A nanobody interface on bacteriophage lambda head decoration protein D

A glutamate on a helix near the C-terminus marks the site studied here on bacteriophage lambda head decoration protein D from Pseudovibrio. Small alanines lie near it on the helix, and loop residues complete the surface. The binder is a nanobody of 121 residues. Nothing here is measured in a laboratory: structures and outcomes alike come from computational prediction.

The target sequence, which may be one domain of the protein, is: MSEKMRARDWSFLLSEASGNRSRESITMASGNSVVLAGTVIGEVTATEKFKPSPATGSDGSQVAKAILGQTVDTSGGDVDAVIVRRDAEVKKDLIVFDDSVNDDTKRAAKFEQLAASGVIVR

The starting nanobody is: QVQLQESGGGLVQAGGSLRLSCAASGRTSDVFAMGWFRQAPGTEREFVAAILRISGLTYYADSVKGRFTISIDKAKNTVYLQMNSLKPEDTAVYYCAAGNLAVDEDGYAYWGQGTQVTVSS

Predicted complex (target, then binder):
């Protein structure tokens, strides 16, 4: 079998606002292993760092806010990264979810959360 | 930070109808789903119906499909549950809930006090 879907950085992006308005620089929190380009991410309210958005939780990251633009490895510490934060359309097939987001109902809820940020999943 | 107020419960004959309302107030910008759960004495609380606030997608427990309809008035942040063809087994306290997931109880951070629905034969 050929190498399975590691989407190229930014390949999920269908459209975005002019300039860099849709994109934002943030910190990915350490301890989340390799996080692939296209991963749905949320913000930990207390630290303002991002991680893969779990289905449930209480630290704030359980609300999807953005999509990671490039694959990063958080095993060695926090990693600065660029995300799609607003005013964009993205390819549904290239979106990556945390393992806890494991059915279509949970995924629809994540799309709802992303839509509130202006990130539309097509 | 979100307060939920249910209304519309009561006593009704089997085959009858009731409409429940739940008004959300407070910081509702973080509410992505609203729904209804119910609990009869001696049982666990169970999912009834939910709606995603922005898209309007709806979800129903199998036991209520075709009889219950959930809807939302976005301007008033109010969700409604129209319950038709009521059966004695629908007797329960009905709780309004708000949160970020549609079906999973753990995705609901805010809960109302509940409203009693009693269906007599």
């Amino acid at each position: 079998m050929s190498e399975k879907m590691r989407a190229r950085d930014w390949s999920f992006l269908l459209s975005e606002a002019s300039g860099n308005r849709s994109r934002e620089s943030i910190t990915m929190a350490s301890g989340n292993s390799v996080v692939l380009a296209g991963t749905v991410i949320g913000e930990v309210t207390a630290t303002e760092k991002f991680k893969p958005s779990p289905a449930t939780g209480s630290d704030g990251s359980q609300v999807a806010k953005a999509i990671l633009g490039q694959t990063v490895d958080t095993s060695g510490g926090d990693v600065d990264a660029v995300i799609v934060r607003r005013d964009a359309e993205v390819k549904k097939d290239l979106i990556v979810f945390d393992d806890s987001v494991n059915d279509d109902t949970k995924r629809a809820a994540k799309f709802e959360q992303l839509a509130a940020s202006g990130v539309i999943v097509r | 930070q979100v307060q939920l107020q249910e209304s519309g419960g009561g006593l009704v004959q089997a085959g009858g109808s009731l409409r429940l309302s739940c008004a959300a107030s407070g910081r509702t910008s973080d509410v992505f789903a609203m729904g209804w759960f119910r609990q009869a004495p001696g049982t666990e609380r169970e999912f009834v119906a939910a709606i995603l606030r922005i898209s309007g997608l709806t979800y129903y427990a199998d036991s209520v499909k075709g009889r219950f309809t959930i809807s939302i008035d976005k301007a008033k942040n109010t969700v409604y549950l129209q319950m038709n063809s009521l059966k004695p087994e629908d007797t329960a306290v009905y709780y309004c809930a708000a949160g970020n997931l549609a079906v999973d109880e753990d995705g609901y951070a805010y809960w109302g006090q509940g409203t009693q629905v009693t269906v007599s034969s």

Residues are numbered sequentially along each chain, without an antibody numbering scheme. The glutamate is target E112. At the start, binder R53, I54 and S55 in CDR2 hydrogen-bond to it through their backbone, and L52 rests against it. Binder F32 in CDR1 lies against target V63, E112, Q113 and A116, while CDR3 reaches target A55, Q62, T105 and Q113. Each design is made from the best one so far, called the parent, and compared with it.

Against the target, the L101S variant is predicted to perform worse than the parent. Leucine at this CDR3 position rests on target A55, in a loop, whereas serine only grazes it. A small polar side chain probably covers the alanine's methyl group less well, and leucine stays.

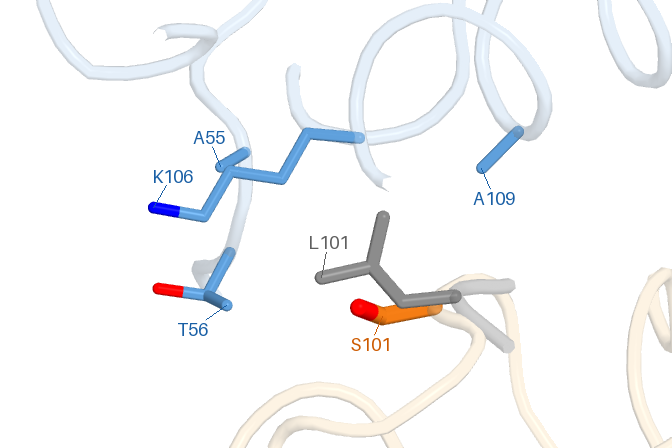
The L101S replacement beside target A55, T56, K106 and A109, with the old side chain in gray, the new one in orange and target residues in blue. These views use one predicted model apiece and draw its polar contacts as dashes; the text goes by what most predictions agree on, which may be fewer bonds.

With I54E in CDR2, predicted affinity falls sharply. Isoleucine lies against target E112 and A116 while its backbone bonds to E112. The variant cannot be placed with confidence, so its contacts are unknown, but a carboxylate here would plausibly repel E112 and suit the alanine poorly.

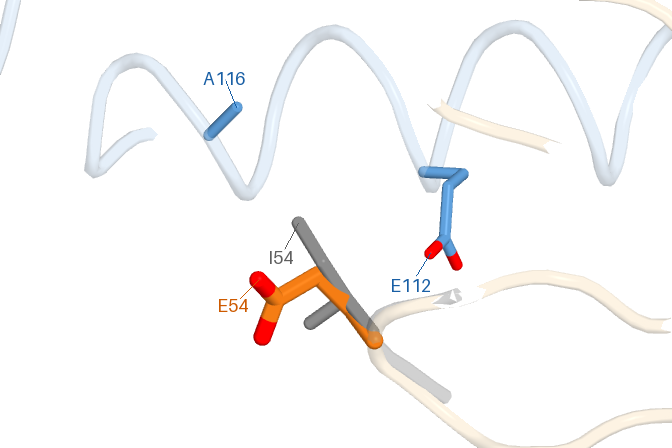
I54E, laid onto the parent's pose, with target E112 and A116.

The interaction made by the S55D variant is predicted to lose much of the parent's strength. This CDR2 serine hydrogen-bonds to target E112 through both side chain and backbone. Aspartate yields no reliable binding geometry, probably because it exchanges a hydrogen-bond donor for a negative charge facing another.

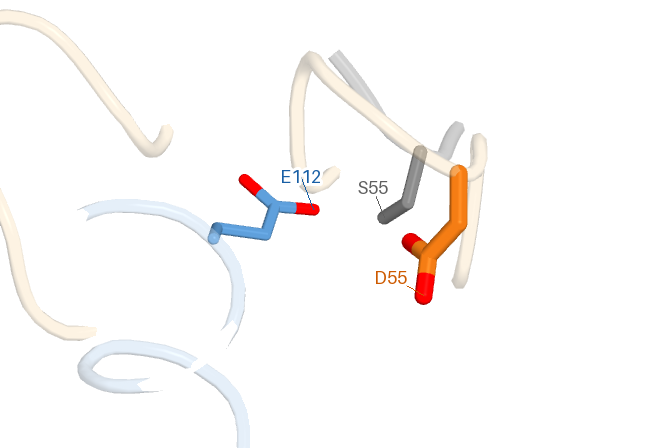
S55D with target E112.

The N100K variant is expected to perform far worse than the parent. In CDR3, asparagine bonds to the backbone of target Q62, and its own backbone bonds to Q113. The lysine variant has no dependable modelled position on the target. A long, charged side chain may be hard to accommodate between loop and helix.

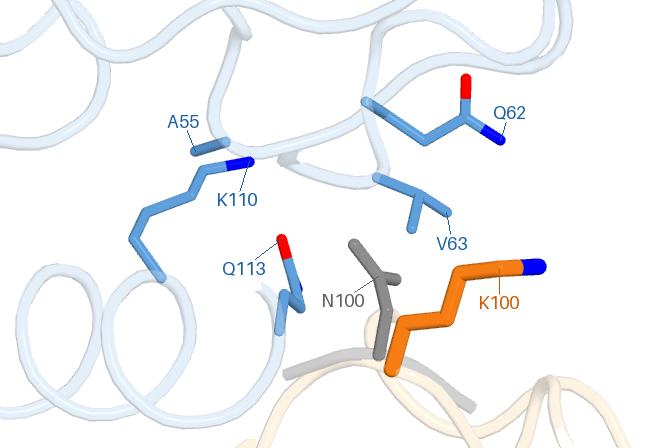
N100K with target A55, Q62, V63, K110 and Q113.

Replacing L101 with valine, L101V, lowers predicted affinity. The leucine's contact with target A55 gives way to glancing approaches to A55, T56 and A109. Valine is nonpolar but shorter and branched near the backbone, so hydrophobicity alone appears insufficient to reproduce the fit.

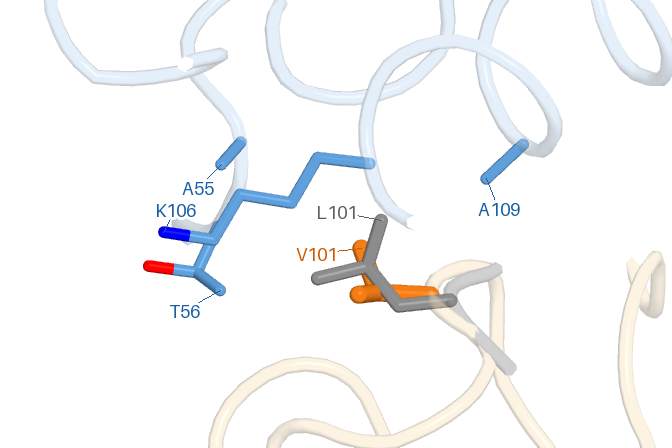
L101V with target A55, T56, K106 and A109.

The interaction made by the variant combining I54R in CDR2 and V103D in CDR3 is predicted to be weaker than the parent's. Arginine keeps the backbone bond and contact with target E112 and lies against A115 instead of A116, but forms no salt bridge. Aspartate gives up the valine's contact with target T105 and finds no stable substitute. Either replacement could be responsible, and the starting sequence remains the parent.

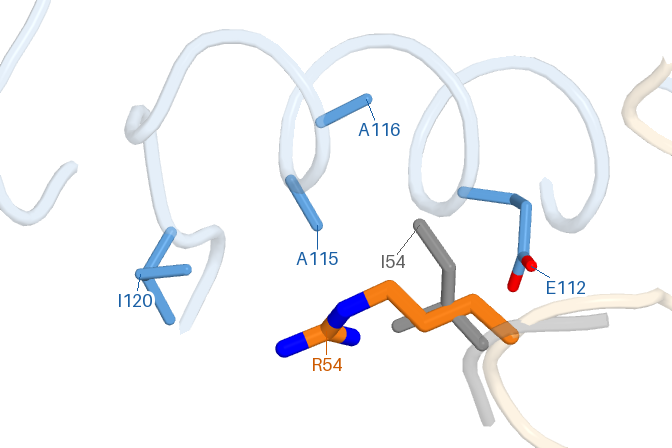
I54R with target E112, A115, A116 and I120.

Against the target, the S55Y variant is predicted to perform better than the parent. Tyrosine gives up the serine's side-chain hydrogen bond but keeps the backbone bond to target E112, and it settles against F111, E112 and A115. Binder I54 also gains contact with A115, and L101 with target K106. Covering this part of the helix with an aromatic ring seems worth more than the lost bond. S55Y is carried forward.

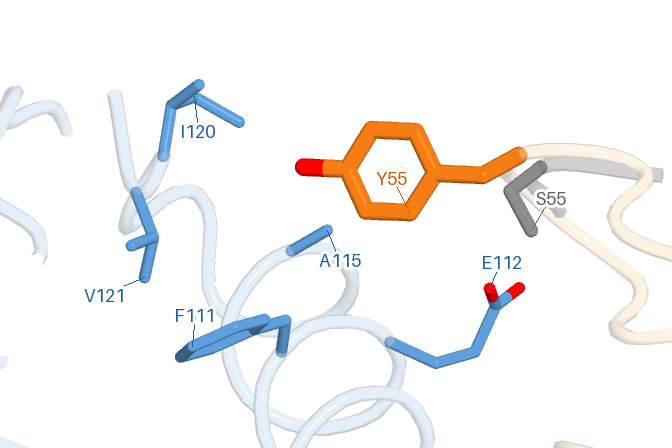
S55Y with target F111, E112, A115, I120 and V121.

With F32M in CDR1 and Y59T in CDR2, computed affinity drops steeply. In the parent, F32 spans target V63, E112, Q113 and A116, and Y59 rests on T105. The variant has no trustworthy placement. Losing two broad, rigid rings may remove much of the support for the interface, although their contributions cannot be separated.

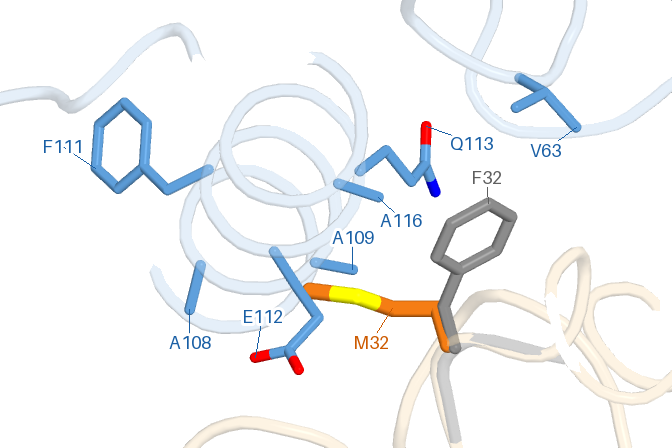
F32M, laid onto the parent's pose, with target residues including V63, E112, Q113 and A116.

The interaction made by the N100H variant is predicted to gain strength over the parent. Histidine bonds to the backbone of target A55 instead of Q62, keeps the backbone bond to Q113, and lies against Q62, V63 and Q113. Binder D106 gains contact with target T56, while F32 loses contact with E112 and L101 with K106. Like asparagine and unlike lysine, histidine is compact, planar and polar, and its ring probably fills the space more fully. This design, carrying S55Y and N100H, becomes the parent.

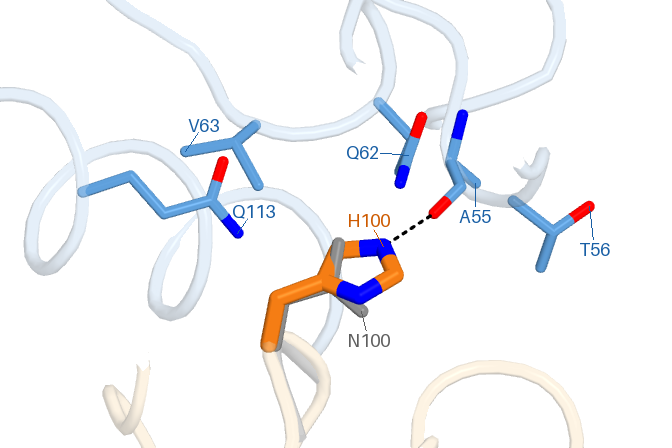
N100H with target A55, T56, Q62, V63 and Q113.

The Y55W variant is expected to perform far worse than the parent. Tryptophan retains the backbone bond to target E112 and the contacts with E112 and A115, but loses F111, while binder F32 regains E112. The bulkier ring may sit poorly here, though these modest changes do not fully explain so large a loss.

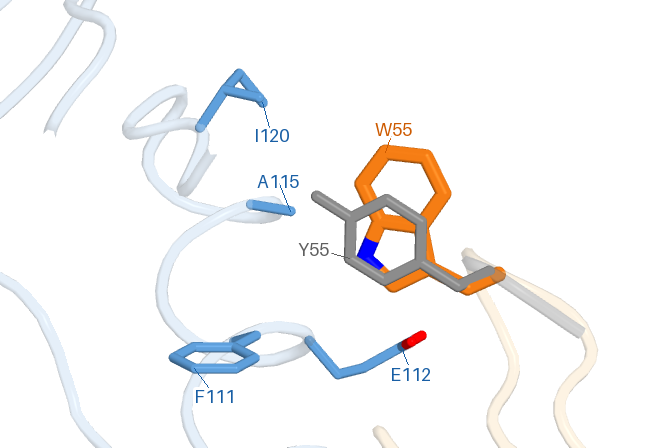
Y55W with target F111, E112, A115 and I120.

With I54Y, predicted affinity declines. Tyrosine keeps the backbone bond and the contact with target A115, but its side chain leaves E112 and A116 and reaches I120 on a strand. Binder L101 and D106 also lose their contacts with target A55 and T56. The larger residue may shift the nanobody enough to loosen CDR3, and isoleucine stays.

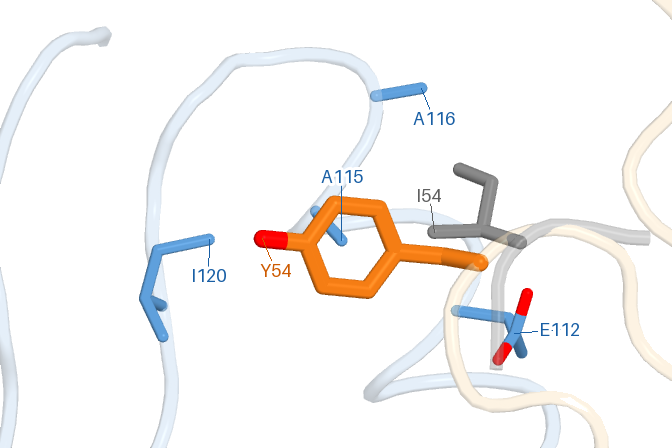
I54Y with target E112, A115, A116 and I120.

The interaction made by the variant combining F32L in CDR1 and R53N in CDR2 is predicted to lose greatly against the parent. There, F32 covers target V63, Q113 and A116, and the backbone of R53 bonds to E112. No convincing complex emerges for the variant. Leucine may cover too little surface, or asparagine may alter the shape of CDR2; the pairing leaves the cause open.

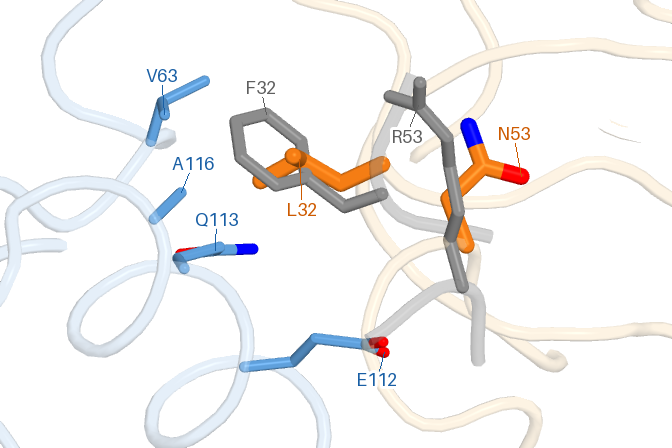
F32L and R53N with target V63, E112, Q113 and A116.

Against the target, the L101A variant is predicted to perform on par with the parent. Alanine loses the contact with target A55 and only brushes T56 and A109, and binder H100 loses its side-chain contacts with V63 and Q113. The contacts do not explain why alanine is tolerated when serine and valine are not, although those were tested before Y55 and H100 were present. The parent keeps L101.

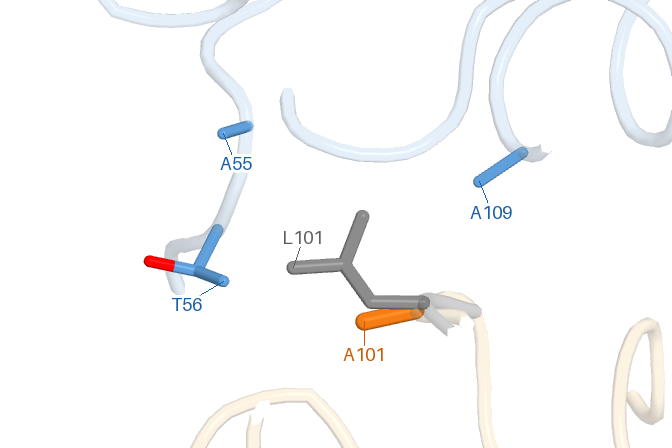
L101A with target A55, T56 and A109.

With Y55R, computed affinity worsens. Arginine forms a salt bridge with target E112 and a hydrogen bond to the backbone of A108, and it keeps the F111 contact and the backbone bond to E112. It no longer lies against E112 and A115 as tyrosine does. The new polar bonds, which compete with water, apparently fail to compensate for the ring's fit, so Y55 stays.

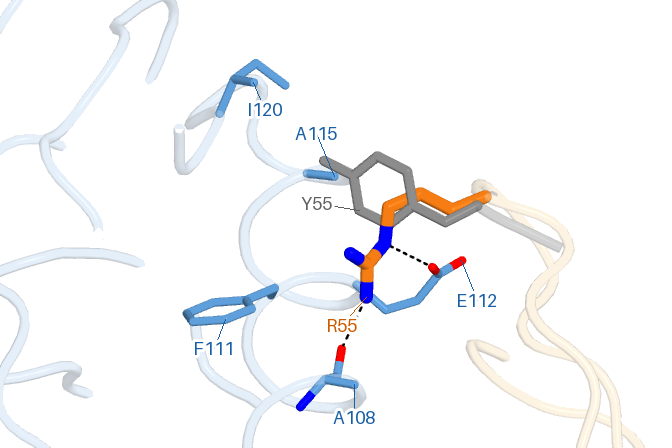
Y55R with target A108, F111, E112, A115 and I120.

The interaction made by the variant combining A102F and D106E, both in CDR3, is predicted to be stronger than the parent's. Alanine at 102 scarcely reaches target T105 and A109, whereas phenylalanine rests on T105 and A108. Glutamate at 106 keeps the aspartate's contact with target T56. The gain comes even though binder D104 now approaches the like-charged target D103 and H100 loses its side-chain contact with Q113. Added nonpolar coverage of the helix is a plausible cause, but neither replacement is tested alone. Both are carried forward.

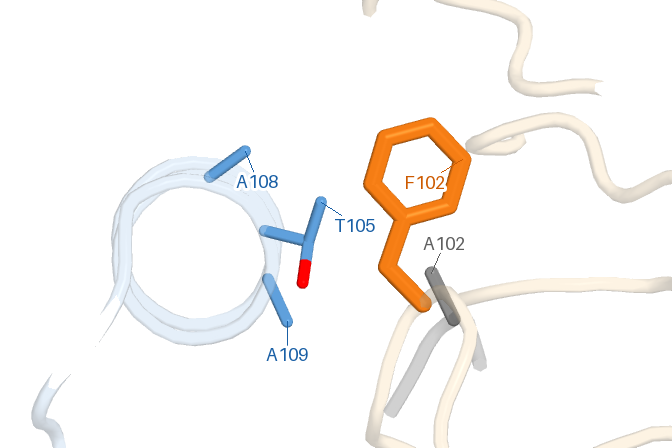
A102F with target T105, A108 and A109.

This design is the best overall. It carries S55Y, N100H, A102F and D106E, has a confidently modelled interface, and is predicted to bind far better than the starting nanobody.

Its sequence is: QVQLQESGGGLVQAGGSLRLSCAASGRTSDVFAMGWFRQAPGTEREFVAAILRIYGLTYYADSVKGRFTISIDKAKNTVYLQMNSLKPEDTAVYYCAAGHLFVDEEGYAYWGQGTQVTVSS

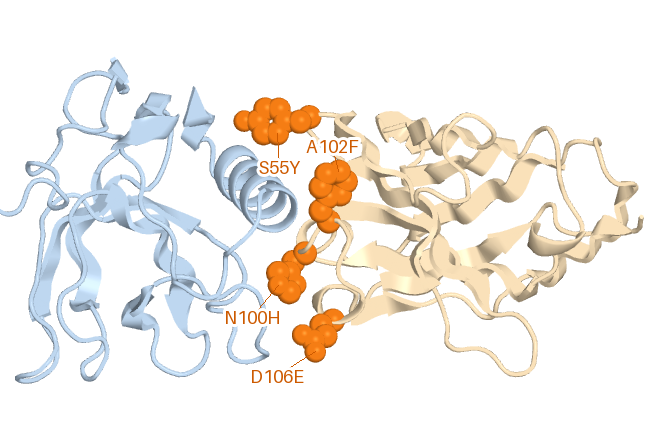
The whole final complex, with the target in pale blue, the binder in pale orange and the side chains that differ from the start as orange spheres.

The predictions favor a binder that holds target E112 with backbone hydrogen bonds from positions 53 to 55 and covers the surrounding helix with well-fitted, uncharged side chains. Isoleucine suits position 54, over A115 and A116, and tyrosine suits 55, against F111 and A115. Position 100 favors a compact polar residue, best histidine, that can bond to the target's loop backbone. F32 over V63 and A116, and Y59, F102 and V103 around T105, are worth retaining, as are R53 and E106, though the evidence for each comes only from paired replacements. Leucine is the safe choice at 101, with alanine tolerated in the improved background.

The predictions disfavor acidic residues at 54 or 55, tyrosine at 54, tryptophan at 55, lysine at 100, and serine or valine at 101. Nor do they reward arginine beside E112, even when it forms a salt bridge: at this site, close fit appears to count for more than opposite charge.